Student: The target is a plasmid stabilization system protein from Euryarchaeota: MTWEIILTPGAERDLKNLPKADGKRIVDELTGLANEPYPRSCVKKLKGHKSMPLYSYRVGQYRIIMTIEDNVMVLFIIEIGGRGKIYRKY

The starting nanobody is: QLQLVESGGGLVQAGGSMRLSCAASGSISGYFMGWHRQAPGKQRELVAAIIVEYTKYDDSVKGRFTISRDNTKNTVYLQMNSLKVEDTAVYYCARGGARNGEWHYWGQGTQVTVSS

All structures and binding effects here are computed predictions, not measurements.

The first candidate is V52E, numbering sequentially along the chain. Binder Val52 rests against target Glu12 and Lys16. What happens?

Tutor: A large predicted loss, with no reliable placement of the binder. Glutamate might pair with Lys16, but repulsion from Glu12 or the loss of valine's compact fit could outweigh that. The starting design remains the baseline.

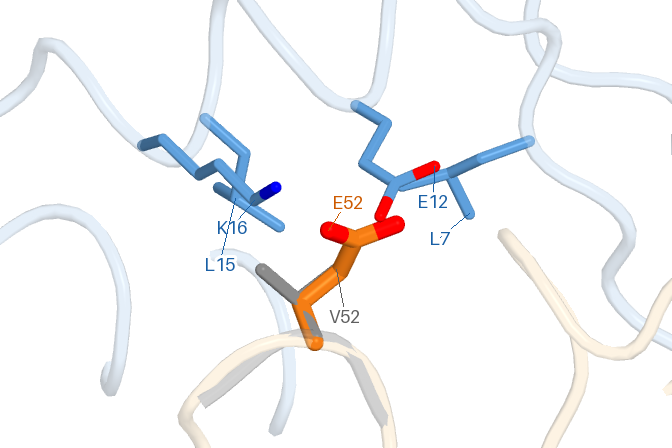
V52E overlaid on the earlier pose near target Glu12 and Lys16, with the old side chain gray, the new one orange and target residues blue. In every panel, a dashed line is a polar contact in that particular model; a bond that most other predictions lack is treated as absent in the text.

Student: What about G97N+A98L? Gly97 grazes target Glu4, and Ala98 sits against target Thr31.

Tutor: The pair gives a predicted loss and an uncertain pose. This stretch of the binder's CDR3 loop may lack room for bigger side chains, though neither swap can be blamed alone.

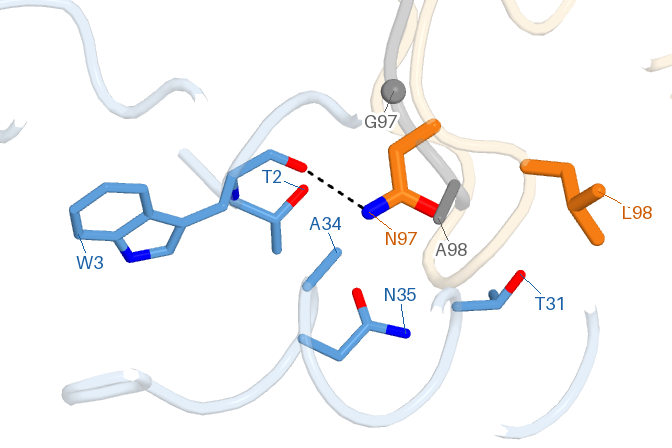
G97N+A98L near target Thr2, Trp3 and Thr31.

Student: And G96Y? Gly96 also just reaches target Glu4.

Tutor: The predicted loss is large, and no dependable pose emerges. A ring may crowd the target's strand, or the loop may need glycine's flexibility.

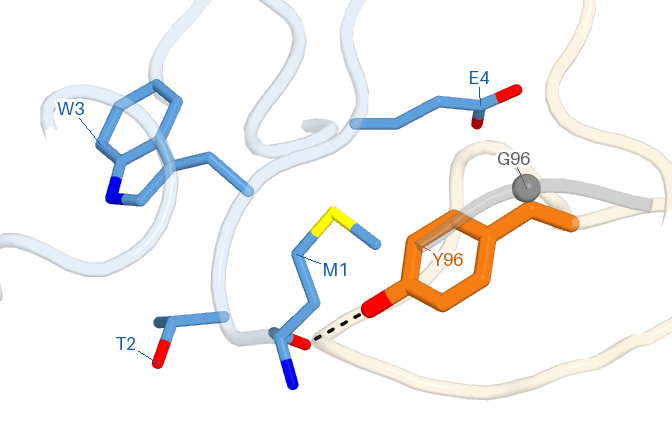
G96Y beside target Met1 through Glu4.

Student: R95K changes an arginine that forms a salt bridge with target Glu4. How does it fare?

Tutor: It brings a large predicted gain and becomes the baseline. Lys95 has no lasting target contact and Ala98 eases off target Thr31, but Gly97 gains a backbone-to-backbone hydrogen bond with target Ile5. The benefit probably comes from the loop settling against that strand.

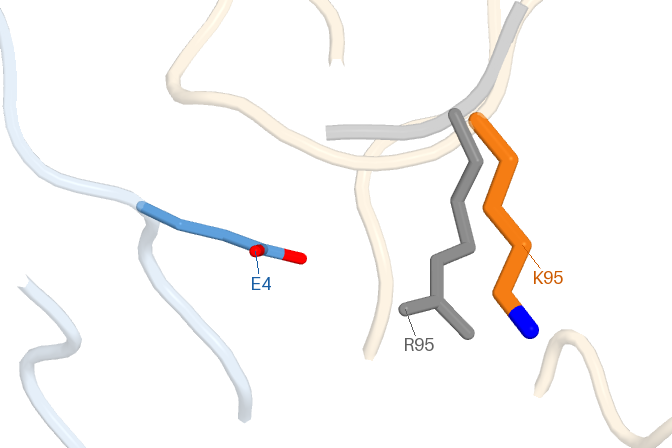
R95K with target Glu4.

Student: Next is S29R+R99I. Ser29, in CDR1, hydrogen-bonds to target Glu12, and Arg99 now has a salt bridge to target Asp28.

Tutor: That is a predicted loss. Arg29 pairs with Glu12 and contacts target Pro9, but lies near target Arg13. Ile99 only brushes target Thr31. Repulsion between the arginines or the missing Asp28 bridge could be responsible.

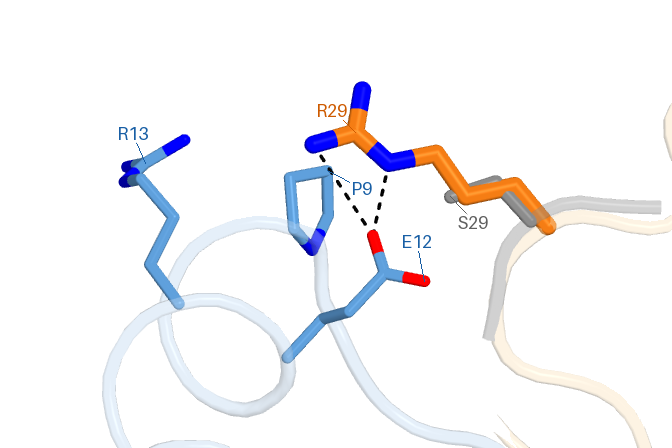
S29R with target Pro9, Glu12 and Arg13.

Student: What does N100R do, given that Asn100 has no steady hold on the target?

Tutor: It causes a large predicted loss. Arg100 finds no partner either, while the binder loses Gly97's bond to target Ile5 and Arg99's bridge to target Asp28. Perhaps adjacent positive charges disturb the loop.

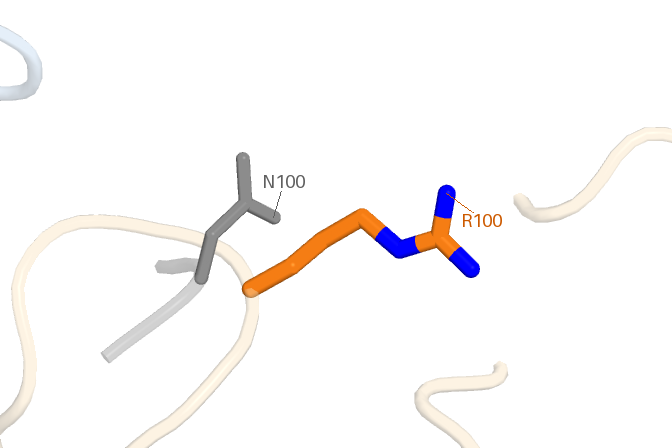
N100R, with no target residue close enough to draw.

Student: S29N puts another polar group where serine bonds to target Glu12. What follows?

Tutor: A large loss is predicted. Asn29 hardly reaches Glu12, although Gly30's backbone picks up a bond to it, and Gly97 lets go of target Ile5. Serine's short reach seems to suit this spot.

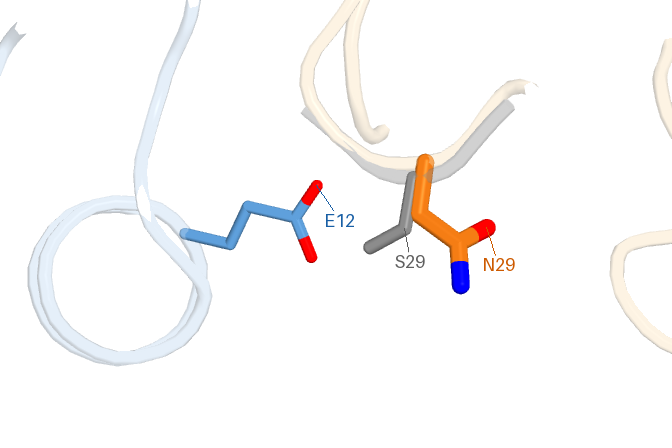
S29N with target Glu12.

Student: How about V52R+A98Y? Val52 contacts target Glu12 and Lys16, while Ala98 lightly touches target Trp3, Ile5, Thr31 and Ala34.

Tutor: Together they produce a large predicted loss, without a trustworthy pose. Either bulky replacement could be too much for its site.

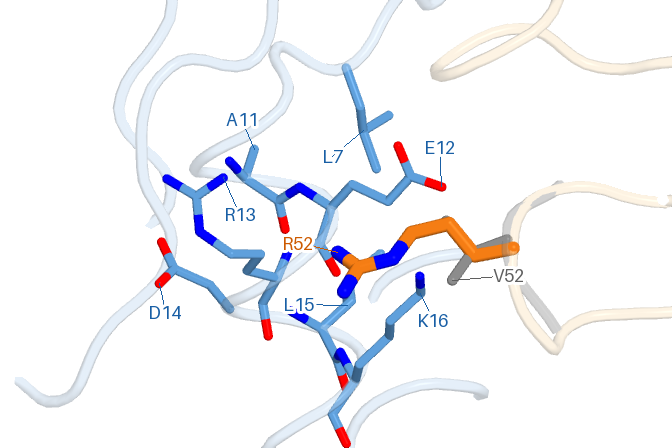
V52R overlaid on the earlier pose near target Glu12, Leu15 and Lys16.

Student: G30Y+A98H changes that same alanine, plus a glycine whose backbone bonds to the backbone of target Leu7.

Tutor: Here too the predicted loss is large and the placement unresolved. Backbone pairing needs a close approach, which either ring might obstruct. Ala98 is never changed alone, so its share is unclear.

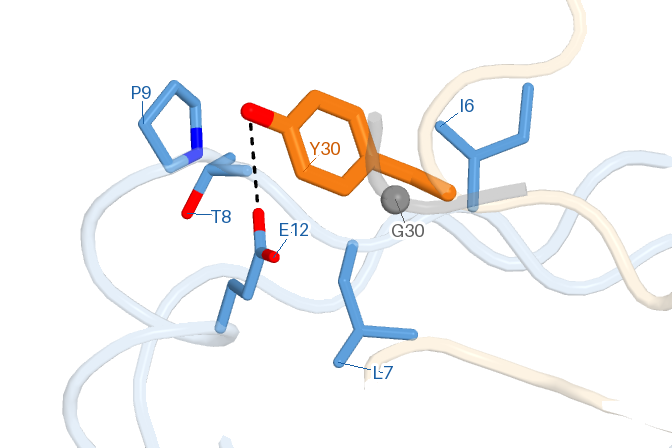
G30Y near target Ile6, Leu7 and Pro9.

Student: And Y54T? Tyr54, in CDR2, lies against target Leu15, Lys20, Gly23, Lys24 and Val27, and hydrogen-bonds to Leu15's backbone.

Tutor: This candidate shows a large predicted loss. Of those partners, Thr54 keeps only Lys24 and Val27. Threonine has a hydroxyl too, but is probably too short to span the patch or reach that backbone.

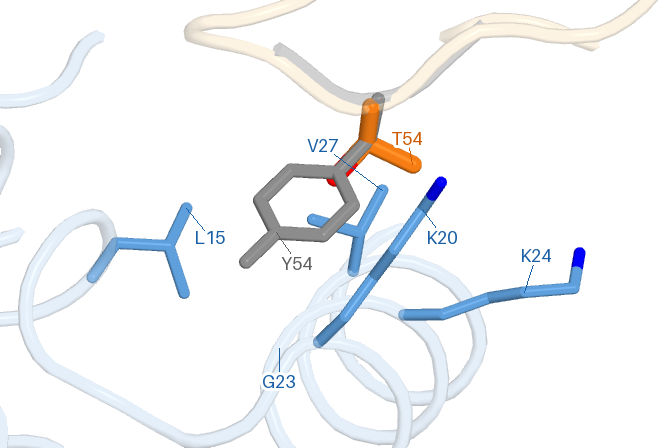
Y54T with target Leu15, Lys20, Gly23, Lys24 and Val27.

Student: What about E53A+R99Y? Glu53 skims target Lys20, and Arg99 pairs with target Asp28.

Tutor: It comes out as a predicted loss. Ala53 has no stable contact, and Tyr99 only grazes target Thr31. Hydrogen bonds from Gly97 to target Ile5 and His104 to target Glu4 disappear, suggesting a shifted CDR3, but the swaps' effects can't be separated.

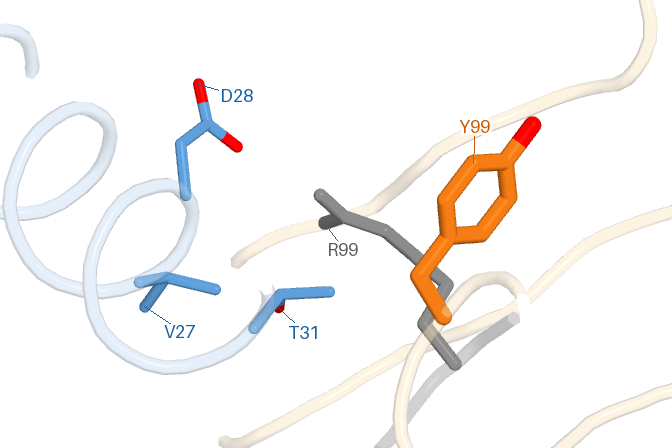
R99Y with target Val27, Asp28 and Thr31.

Student: R99K keeps the positive charge that faces target Asp28. Does it matter?

Tutor: Yes, the result is a large predicted loss. Lys99 retains the salt bridge and contacts target Thr31, yet Gly97's bond to target Ile5 goes. That backbone pairing may matter more than the charge.

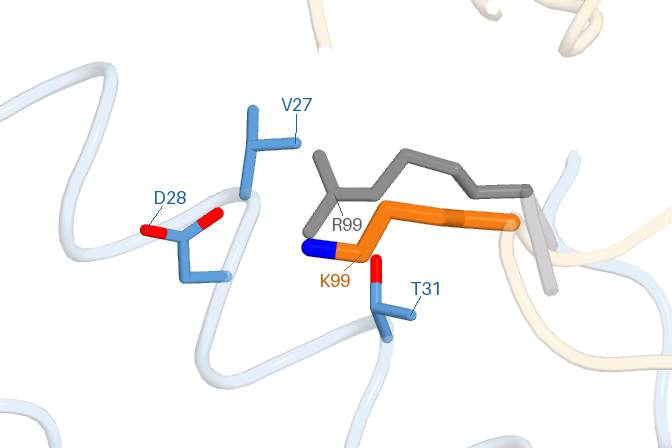
R99K with target Val27, Asp28 and Thr31.

Student: And R99F, replacing Asp28's partner with a nonpolar ring?

Tutor: A predicted gain, so the baseline now carries Lys95 and Phe99. The ring settles on target Val27, Gly30's backbone bonds to target Glu12, and Gly97 keeps its pairing. Hydrophobic contact with the helix plausibly more than repays the lost salt bridge.

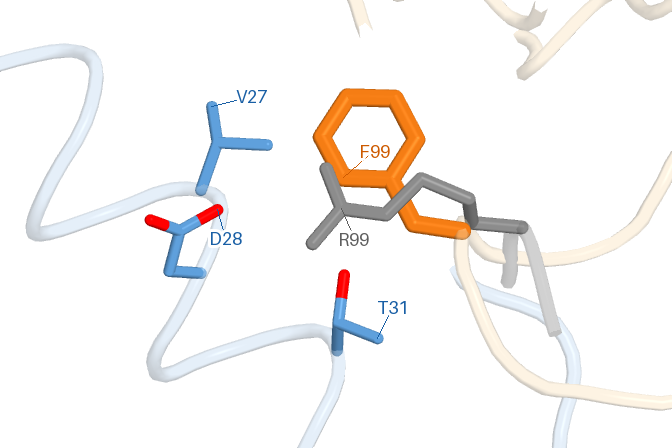
R99F with target Val27, Asp28 and Thr31.

Student: Y54K replaces the tyrosine spanning the target patch from Leu15 to Val27. What then?

Tutor: The model predicts a large loss and cannot place the binder with confidence. Lysine might be repelled by target Lys20 and Lys24, but since threonine also loses, the missing ring and its hydrogen bond are the likelier common cause.

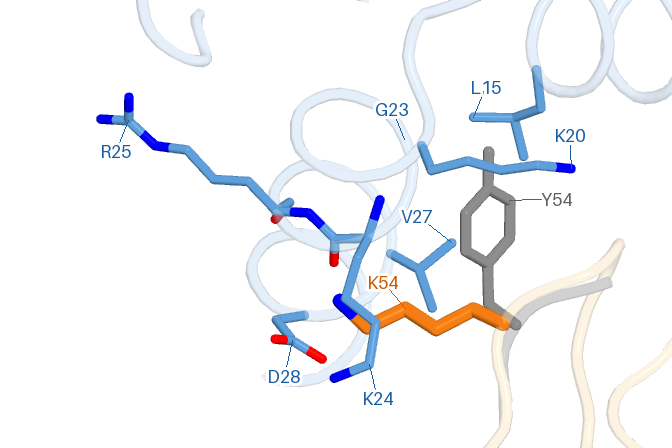
Y54K overlaid on the earlier pose near target Leu15, Lys20, Lys24 and Val27.

Student: Consider K95R+N100R. Lys95 has no regular partner, and Asn100's backbone now bonds to target Asn35.

Tutor: This pair yields a predicted gain and becomes the baseline. Arg95 restores the bridge to target Glu4. Arg100 keeps the Asn35 bond and leans on target Thr31, to which Phe99's backbone now bonds, although Glu53 loses a bridge to target Lys20. With Arg99 present, each of these arginines was disfavored, so Phe99 may reposition the loop or relieve crowded charges. Neither swap earns the credit alone.

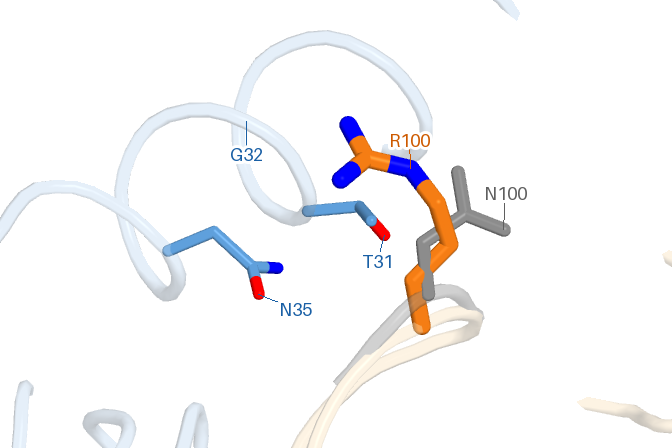
N100R with target Thr31, Gly32 and Asn35.

Student: What of T55W+F99H? Thr55 brushes target Lys24, while Phe99 contacts target Val27 and Thr31.

Tutor: They lead to a large predicted loss. Trp55 still scarcely meets Lys24. His99 touches Thr31 but leaves Val27, and Arg100 loses its hold on target Thr31 and Asn35. A looser grip on the helix may explain it.

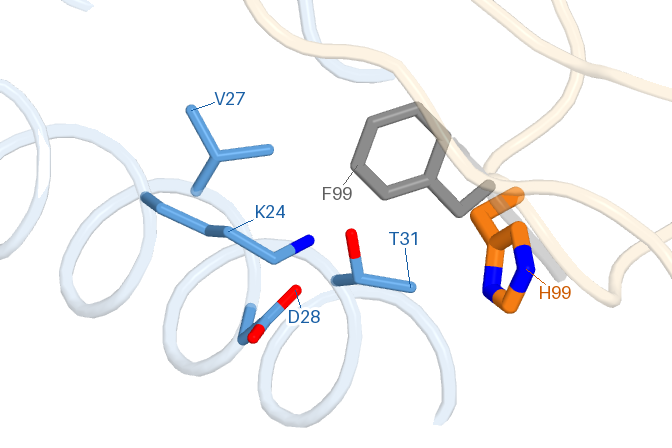
F99H with target Lys24, Val27, Asp28 and Thr31.

Student: And F99H alone, starting from those same Val27 and Thr31 contacts?

Tutor: Also a large predicted loss, so this swap suffices without Trp55. His99 moves to target Asn35, Arg100's contacts vanish again, and Tyr54 comes off target Lys20. The smaller, more polar ring is probably a poor match for Val27.

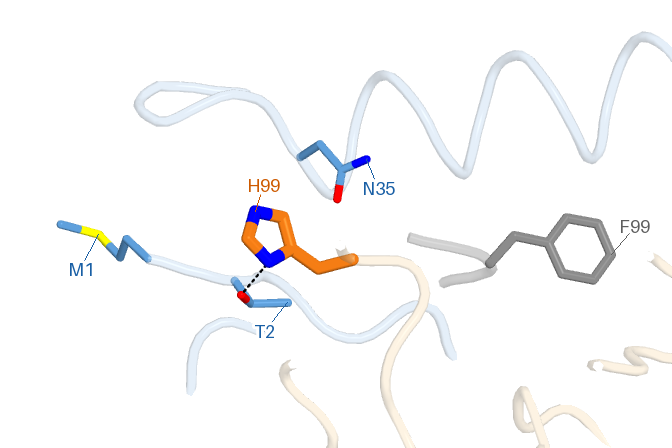
F99H near target Met1, Thr2 and Asn35, with the old binder overlaid on the new pose.

Student: How does G97N+H104K do? Gly97 pairs with target Ile5's backbone, and His104 rests on target Glu4.

Tutor: It suffers a large predicted loss. Asn97 hydrogen-bonds to target Thr2 and Trp3, and Lys104 forms a salt bridge with Glu4, but the Ile5 pairing and Phe99's bond to target Thr31 are gone. Either swap's new contacts may pull the loop out of position.

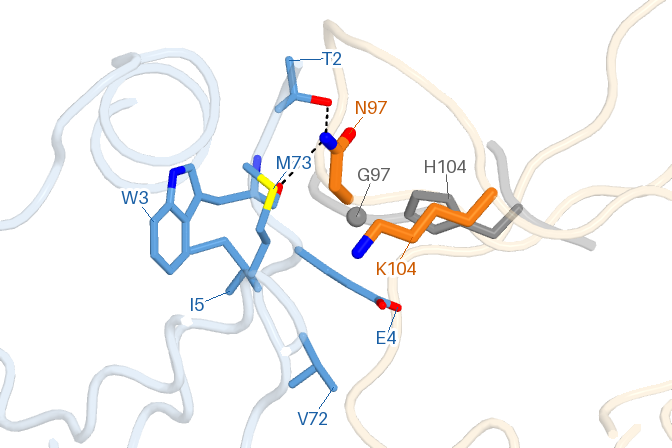
G97N+H104K near target Thr2, Trp3, Glu4 and Ile5.

Student: Which design is best overall?

Tutor: The one carrying R99F+N100R, with position 95 back to arginine. It has a confidently modelled interface and a large predicted gain over the start: QLQLVESGGGLVQAGGSMRLSCAASGSISGYFMGWHRQAPGKQRELVAAIIVEYTKYDDSVKGRFTISRDNTKNTVYLQMNSLKVEDTAVYYCARGGAFRGEWHYWGQGTQVTVSS

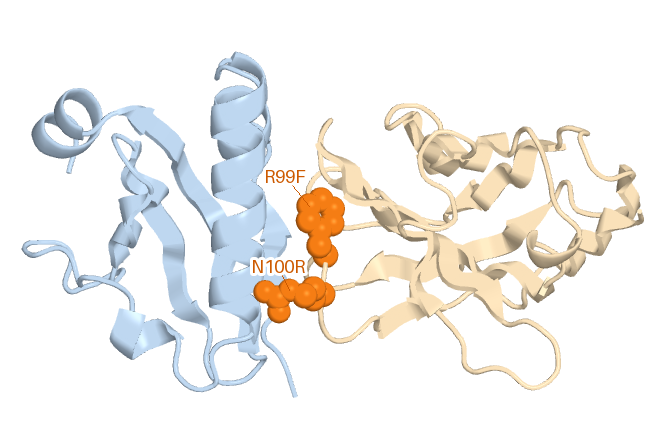
The final complex, with the target pale blue, the binder pale orange and the R99F+N100R side chains as orange spheres.

Student: So what does this target want from a binder?

Tutor: Along the target's strand, the predictions favor glycines at binder positions 30 and 97, pairing with the backbones of target Leu7 and Ile5. On the helices they favor two rings: binder Tyr54 across the Leu15 to Val27 patch, and nonpolar Phe99 against Val27 and Thr31. Compact Ser29 and Val52 suit the area around target Glu12. With Phe99 in place, binder Arg95 and Arg100 are favored together, reaching target Glu4 and Thr31.

They disfavor charge at binder position 52, removing the ring at 54, histidine or lysine at 99, bulk at 96 and probably at 30, 97 and 98, and new side-chain contacts that cost backbone pairing.